Fitting a nanobody to a bacterial RRM domain

How does a binder hold a surface that mixes oily side chains with charges and bare backbone? That is the problem posed by this site on an RRM domain-containing protein from Pontibacterium. Its aromatic and aliphatic groups offer surface to bury, but any polar group covered along with them needs a partner to replace the water it loses.

The target sequence is: MEKIQMIIAINNLPSDTSIHDVCELFFSDNRIENISFSEEGNAERVIAWIRFNQMSRVELNRNVGRLNQHFHKQRRLEAYAPLFFN

The starting nanobody, 123 residues long, is: QVQLVESGGGLVQAGGSLRLSCAASGRTSSIVEVGWFRQAPGKERESVAAIEISKGYTHYADSVKGRFTISRDNSKNTVYLQMNSLKPEDTAVYYCAAALLVDTDTGELIVYWGQGTQVTVSS

This is the structural model for those sequences.
Amino acid sequence: MEKIQMIIAINNLPSDTSIHDVCELFFSDNRIENISFSEEGNAERVIAWIRFNQMSRVELNRNVGRLNQHFHKQRRLEAYAPLFFN
Amino acid sequence: QVQLVESGGGLVQAGGSLRLSCAASGRTSSIVEVGWFRQAPGKERESVAAIEISKGYTHYADSVKGRFTISRDNSKNTVYLQMNSLKPEDTAVYYCAAALLVDTDTGELIVYWGQGTQVTVSS
Repeated sequence: MEKIQMIIAINNLPSDTSIHDVCELFFSDNRIENISFSEEGNAERVIAWIRFNQMSRVELNRNVGRLNQHFHKQRRLEAYAPLFFN
Repeated sequence: QVQLVESGGGLVQAGGSLRLSCAASGRTSSIVEVGWFRQAPGKERESVAAIEISKGYTHYADSVKGRFTISRDNSKNTVYLQMNSLKPEDTAVYYCAAALLVDTDTGELIVYWGQGTQVTVSS
């Protein structure tokens, strides 16, 4: 059975973004289970992949709506909720 | 309610290219994401690439980045996987899958799968 995880991807983050910085974007929500980063071939920015436990799809989508196009450290973030993620 | 049909598979020499198509029919307006998966004999099915339908965001498995491109044509309800620089390890049955939003209030999703198309890459 294919599992659909509760994940938010945030693009266009500064390359020095820390786990703490990402946690603050979610107001240190204690349902954050895992945070990982990828650069996707651009050393000046990173993508954060945040996995949540026990968050409803509705609430996940509200966070995506809040963060997508959010102005953060002079950059406009791009957020979405990938469904088919390894 | 949604049917997915893959096409475009076949036999190709290493270094070659193929374009797979995933044609969706039925109640396609609820599709929120389409992904390509592959399964080689004796291995678990793995995600290859996916595209989020409303905004067009894509993501790829590390093993295919730079070689494969996922794209869509919403006027035809078709998603494509352009596979370039093919390697023998890309040999597999390729499946498309569609995630549909069935309840906006709860965020409930359902997933439909195609029957698959064989890709064989010879050395």

Every structure and effect here is predicted, and none rests on a binding measurement. Numbering runs sequentially along each chain, with no antibody scheme. Each trial mutates the working design, the best nanobody so far.

At the outset, the binder's Glu33, Phe37, His59 and several CDR3 residues gather around the target's Pro82 to Phe85 loop. In CDR2, Tyr57 lies against the target's Glu78 and Tyr80, while framework Lys65 forms a salt bridge with the target's Glu40.

Is there any binding benefit from changing alanine 99 to methionine and leucine 109 to phenylalanine? None is predicted: the pair is a liability, and the starting design stays. In CDR3, Ala99 rests against the target's Phe84, and Leu109 against its Ile4 and Leu83. With both enlarged, the nanobody has no reliable placement. Crowding is plausible, though either mutation could be responsible.

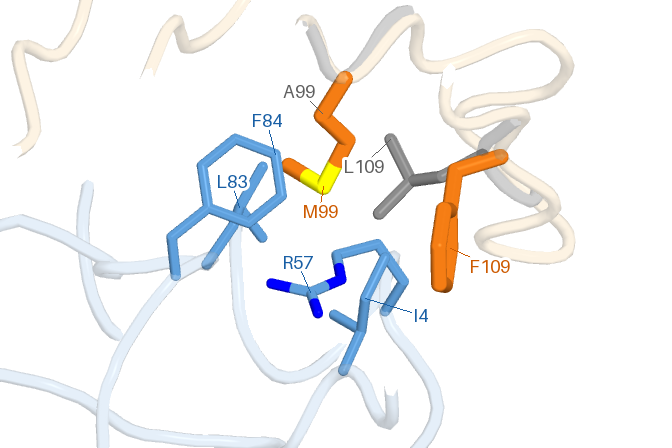
Phe109 and Met99 overlaid on the earlier pose near target Ile4, Leu83 and Phe84, with old side chains gray, new ones orange and target residues blue. Here and below, any dashes link polar atoms that lie close in one sampled model; the discussion ignores those that don't recur across predictions.

Is binding impaired by changing glycine 35 to aspartate and lysine 55 to arginine? Not at all; it is predicted to be greatly enhanced. In CDR1, Gly35 only grazes the target's Phe84, whereas Asp35 sits against it. In CDR2, Lys55 has no lasting contact, and Arg55 just reaches the target's Asn68.

Nearby, the binder's Thr58 gains a backbone hydrogen bond to target Tyr80, and its Glu33 lets go of target Pro82 and Phe84. The interface may be settling differently, but the credit cannot be divided. Both mutations enter the working design.

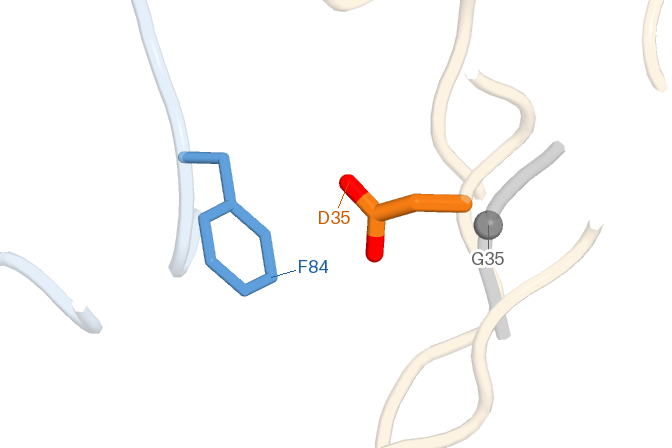
Glycine 35 to aspartate, beside the target's Phe84.

How does changing aspartate 35 to tyrosine and tyrosine 57 to valine alter the way the binder recognises the target? Predicted recognition worsens sharply, and no convincing complex emerges. Tyr57 in the working design hydrogen bonds to the target's Asn68 and lies across its Glu78 and Tyr80. Valine has neither the hydroxyl nor the reach for that, while a ring at 35 may crowd the target's Phe84.

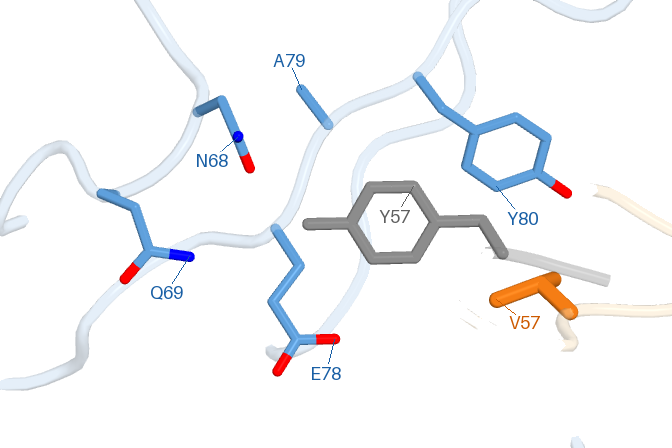
Tyrosine 57 to valine, with target Asn68, Glu78 and Tyr80.

Could changing threonine 106 to aspartate and valine 111 to glutamine weaken the interaction? Yes, it likely weakens it a great deal, leaving the pose uncertain. Both positions are in CDR3, where Thr106 skims the target's Arg57 and Val58, and Val111 meets its Ile4. Glutamine may be too polar for that hydrophobic contact, and a possible charge pair between Asp106 and the target's arginine does not rescue the variant.

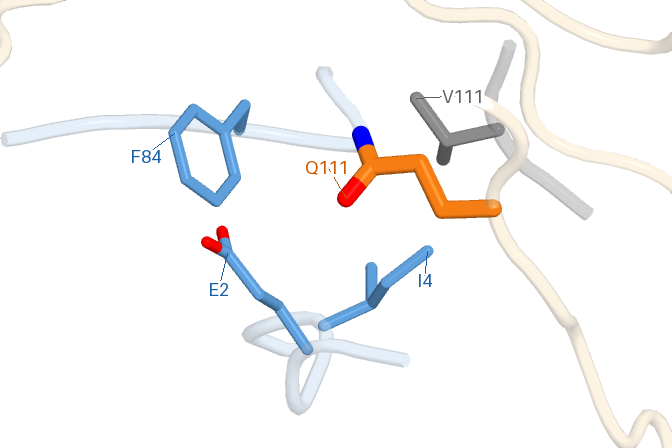
Valine 111 to glutamine, near target Glu2, Ile4 and Phe84.

Does binding gain anything from changing glutamate 33 to serine and arginine 55 to leucine? No, the pair is a severe predicted liability, with no dependable binding geometry. Glu33 touches the target's Leu83 and hydrogen bonds to its backbone, which serine is probably too short to do. Leucine meanwhile removes the charge at 55, near the target's Asn68, so there are two suspects.

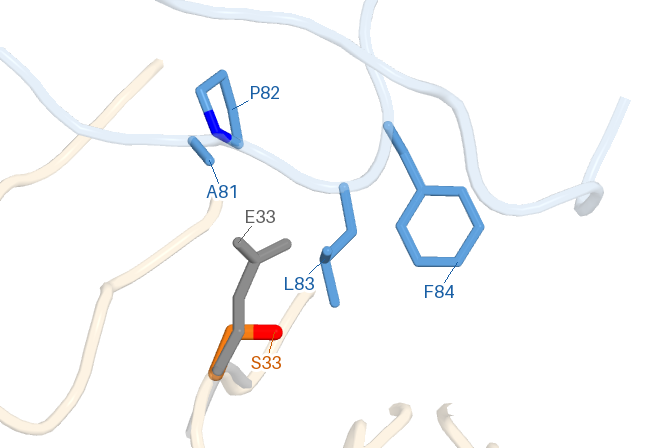
Glutamate 33 to serine, overlaid on the earlier pose beside target Ala81 to Phe84.

Is binding impaired by changing threonine 58 to tyrosine and histidine 59 to tryptophan? Yes, heavily, in a prediction that fails to settle on a pose. His59 nestles among the target's Trp49, Pro82 and Phe85 and hydrogen bonds to the backbone of its Phe84. Tryptophan may be too large to do both jobs. Thr58 bonds to target Tyr80 through its backbone, which a bulky side chain could also displace.

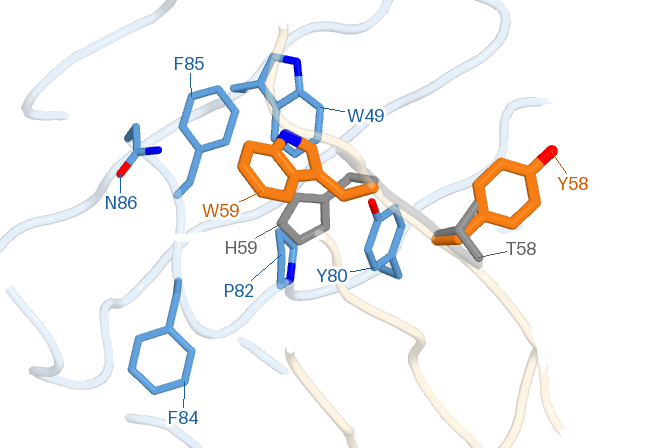
Trp59 and Tyr58 overlaid on the earlier pose, among target Trp49, Tyr80, Pro82, Phe84 and Phe85.

What does changing glutamate 33 to methionine do to recognition? Modelled recognition becomes much worse, and this mutation alone is enough to leave the nanobody without a credible position. Methionine has comparable length and could in principle still touch the target's Leu83, but it is a poor hydrogen bond acceptor. The likely lesson is that the carboxylate's bond to the target backbone matters more than extra hydrophobic surface.

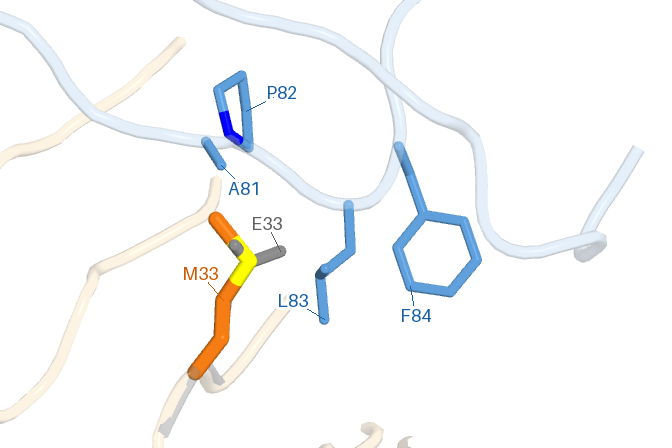
Glutamate 33 to methionine, overlaid on the earlier pose near target Pro82, Leu83 and Phe84.

Could changing arginine 55 to lysine and aspartate 105 to serine weaken the interaction? Yes, it is expected to weaken it greatly, and the pose becomes doubtful. Arg55 only brushes the target's Asn68, as Asp105 in CDR3 does its Val58. Such light contacts do not explain the loss, especially as the starting design finds a pose with lysine at 55.

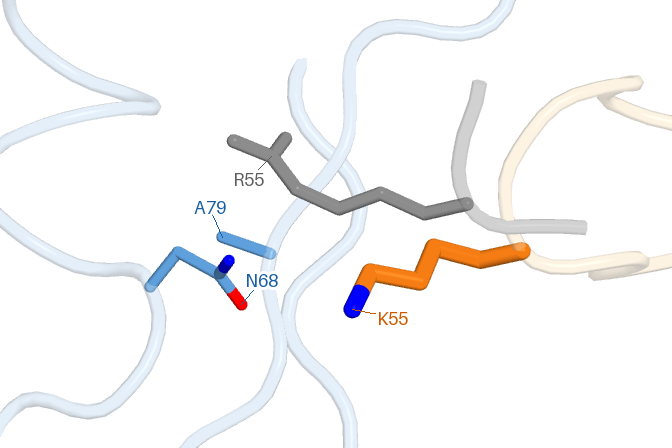
Arginine 55 to lysine, with target Asn68 and Ala79.

Is there any benefit from changing aspartate 35 and threonine 106 both to glycine? None; predicted binding is far poorer. Gly35 hardly reaches the target's Phe84, and Gly106 keeps just a faint contact with its Arg57. The binder's Glu33 returns to target Phe84, while Tyr57 and Thr58 lose their hydrogen bonds to target Asn68 and Tyr80. This partial return to the starting arrangement suggests that Asp35 helps seat the nanobody, although added flexibility at 106 could contribute too.

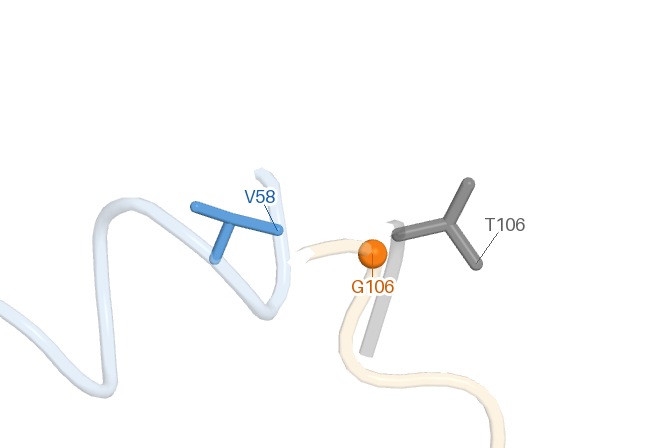
Threonine 106 to glycine, near the target's Val58.

Does binding suffer when glutamate 33 and tyrosine 57 both become methionine? Yes, it is predicted to suffer badly, with no trustworthy complex. The pair removes the groups that hydrogen bond to the target's Leu83 backbone and Asn68, along with the ring beside its Tyr80. Since Met33 is already so damaging alone, this says little about position 57.

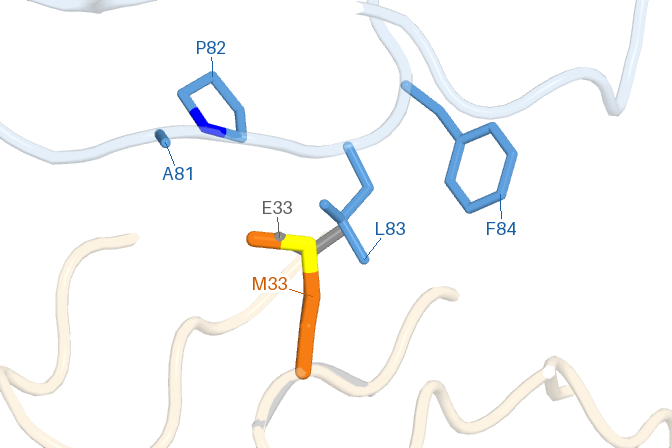
Glutamate 33 to methionine, overlaid on the earlier pose alongside target Ala81 to Phe84.

How does recognition respond to changing threonine 106 to isoleucine and leucine 109 to methionine? It deteriorates steeply in the prediction, and the binding mode is unresolved. Isoleucine removes a hydroxyl near the target's Arg57 and Val58, while methionine replaces the branched leucine against its Ile4 and Leu83. Both new residues are hydrophobic, so oiliness alone seems insufficient in this part of CDR3.

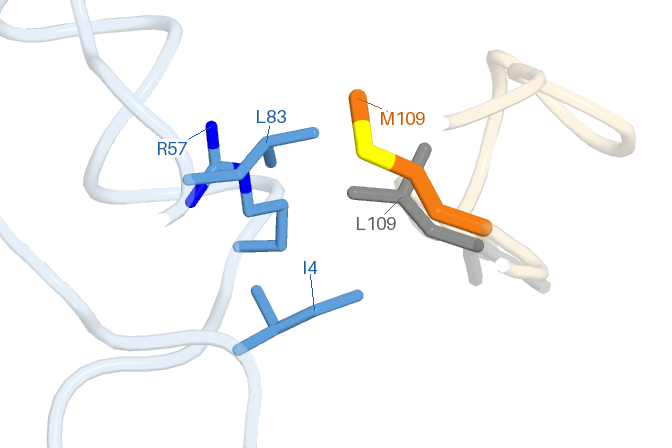
Leucine 109 to methionine, among target Ile4, Arg57 and Leu83.

Might changing tyrosine 57 to isoleucine and glycine 107 to arginine weaken the interaction? Yes, a large loss is expected, and the nanobody cannot be placed with confidence. Isoleucine cannot reproduce tyrosine's hydrogen bond to the target's Asn68 or its flat face against Tyr80. Gly107 in CDR3 sits at the edge of the target's Arg57 and Val58, so arginine there may bring like charges together. Either could be costly.

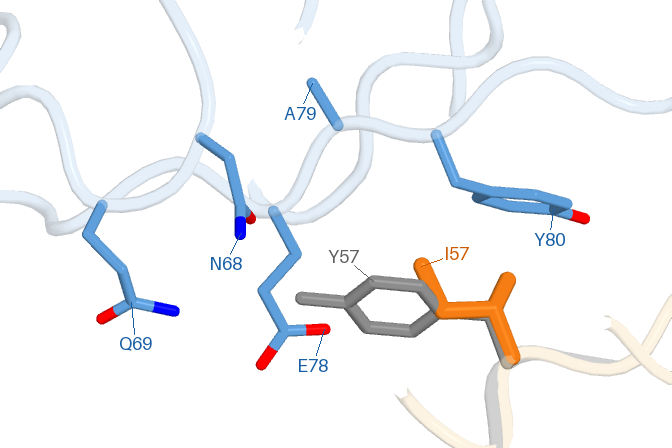
Tyrosine 57 to isoleucine, overlaid on the earlier pose with target Asn68, Glu78 and Tyr80.

Is there a binding benefit from changing aspartate 35 to tyrosine and threonine 58 to asparagine? No, this is a major predicted liability that yields no clear pose. Asparagine could in principle keep Thr58's backbone bond to the target's Tyr80. Tyr35 now appears in two such variants, which hints at limited room beside the target's Phe84, though it is never tested alone.

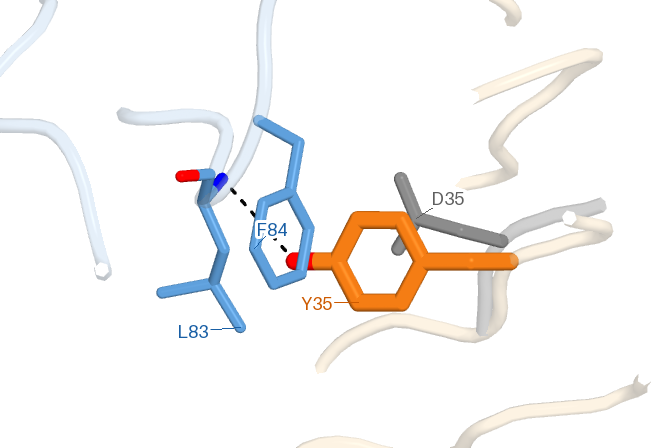
Aspartate 35 to tyrosine, next to target Leu83 and Phe84.

Is binding impaired by changing threonine 104 to aspartate? No, predicted binding is preserved, though without a gain the mutation is not kept. Neither side chain at this CDR3 position holds a contact with the target, so the new charge is probably accommodated by water. The binder's Glu52 moves against target Tyr80 and Thr58 loses its backbone bond to it, with little net effect.

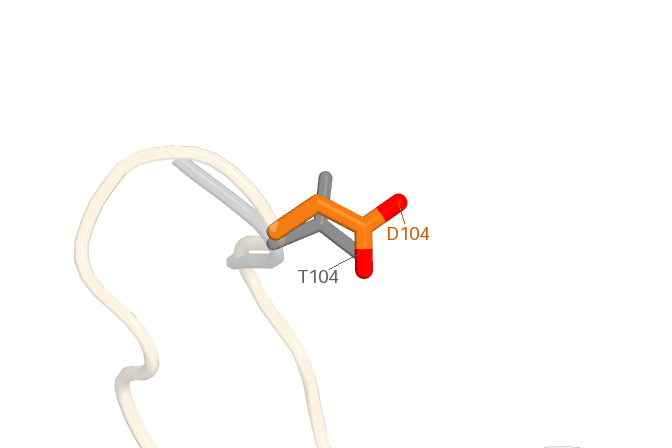
Threonine 104 to aspartate, with no target residue close enough to draw.

How does changing threonine 58 to serine alter recognition? Predicted recognition improves, and Ser58 joins the working design. Both residues make the same backbone hydrogen bond to the target's Tyr80, so the contacts do not explain the gain. Removing a methyl group may let this stretch of CDR2 sit more comfortably, which would fit the poor showing of the variants with larger residues here.

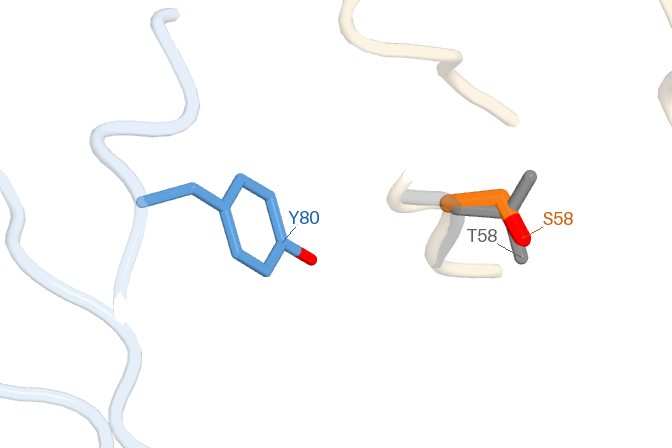
Threonine 58 to serine, beside the target's Tyr80.

Could changing leucine 109 to tyrosine weaken the interaction? Yes, it likely weakens it severely, and no stable placement is found. Leu109 fits against the target's Ile4 and Leu83, and tyrosine brings a longer, rigid ring and a hydroxyl to that aliphatic patch. Together with the phenylalanine and methionine variants, this single mutation suggests that the patch favors leucine's particular shape.

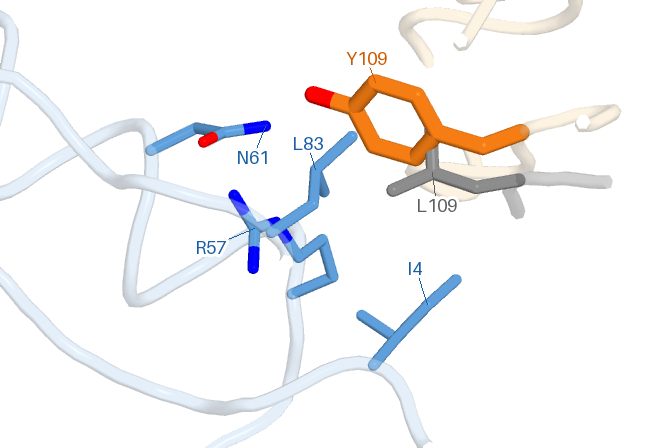
Leucine 109 to tyrosine, with target Ile4, Arg57, Asn61 and Leu83.

Is anything gained by changing threonine 104 to aspartate and isoleucine 110 to glutamate? The prediction shows no benefit and no harm, so the working design stands. Neither CDR3 position engages the target steadily, before or after. The binder's Arg45 loses its salt bridge to target Glu2, and Ser58 its backbone bond to target Tyr80, suggesting that neither link is essential.

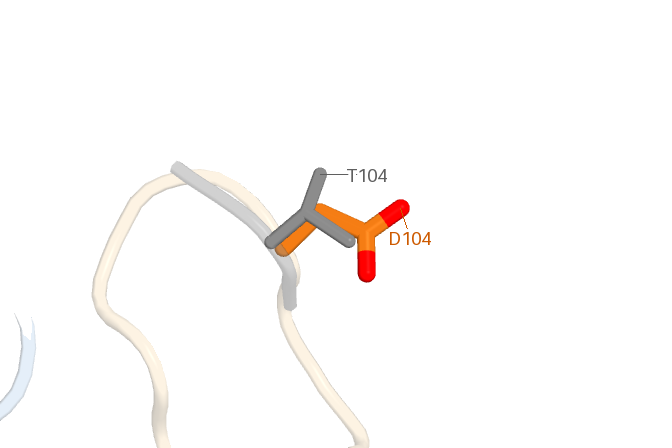
Threonine 104 to aspartate, without any target residue in drawing range.

Is binding impaired by changing glutamate 52 to glutamine and aspartate 105 to tyrosine? Yes, the predicted impairment is large. Position 52 in CDR2 still only grazes the target's Tyr80, and position 105 its Val58. Ser58 loses its backbone bond to target Tyr80, but that loss is tolerated in other variants, so the contacts leave the drop unexplained. Removing two negative charges may matter.

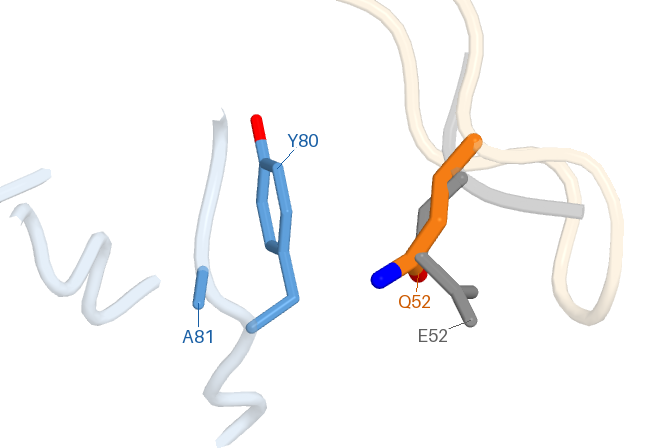
Glutamate 52 to glutamine, near target Tyr80 and Ala81.

How does changing alanine 98 to isoleucine and glycine 107 to glutamate alter recognition? Modelled recognition improves, and both mutations are kept. Where Gly107 only skims the target's helix, Glu107 rests against Val58 and hydrogen bonds to Asn61 on that helix. The binder's Leu109 also gains contact with target Arg57, while Lys65 sits less closely against target Glu40.

Glutamate seems well suited here, with a carbon stem for the valine and a polar tip for the asparagine. Position 98 has no steady target contact with either residue, but isoleucine could support CDR3 from within, so the gain belongs to the pair.

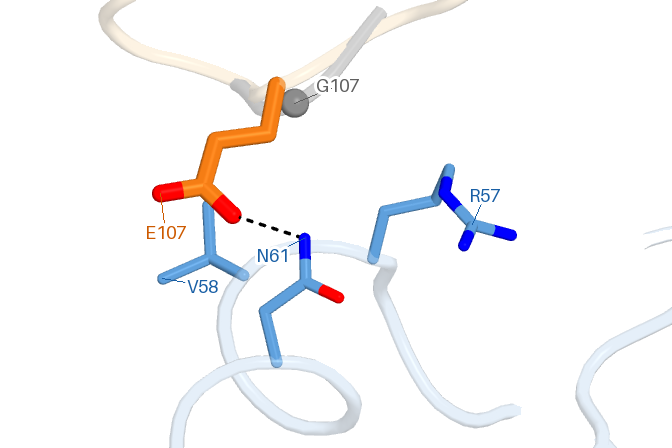
Glycine 107 to glutamate, with target Arg57, Val58 and Asn61.

The best design overall carries Asp35, Arg55, Ser58, Ile98 and Glu107. It is predicted to bind far better than the starting nanobody, with a confidently modelled interface.

Its sequence is: QVQLVESGGGLVQAGGSLRLSCAASGRTSSIVEVDWFRQAPGKERESVAAIEISRGYSHYADSVKGRFTISRDNSKNTVYLQMNSLKPEDTAVYYCAIALLVDTDTEELIVYWGQGTQVTVSS

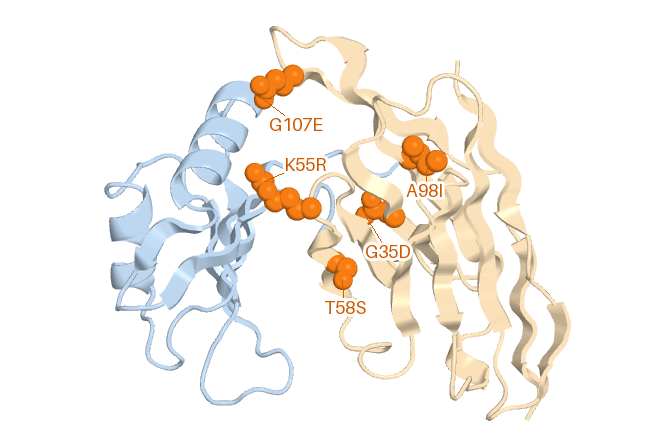
The whole final complex, with the target pale blue, the binder pale orange and the side chains that differ from the start as orange spheres.

So what does this target want? The predictions favor a binder that covers the target's Leu83 and Phe84 while satisfying their backbone. That means glutamate at binder position 33 and histidine at 59 for hydrogen bonds, with compact Asp35 and aromatic Phe37 against the target's phenylalanine. In CDR2 they favor tyrosine at 57 to span the target's Asn68, Glu78 and Tyr80, a small serine at 58, and keeping Glu52 and Arg55.

In CDR3, the predictions favor leucine at 109 for the target's Ile4 and Leu83, valine at 111 beside it, and glutamate at 107, accompanied by Ile98, to reach the target's helix. In the framework, Lys65 pairs with target Glu40 and Trp113 lies against target Glu2. Binder positions 104 and 110 appear to tolerate negative charge.

The clearest things to avoid are methionine at 33 and tyrosine at 109, each predicted to be very damaging alone. Evidence from paired mutations also argues, less firmly, against large rings at 35, 58 and 59, aliphatic residues at 57, and replacing Asp105 or Thr106, however light their contacts look.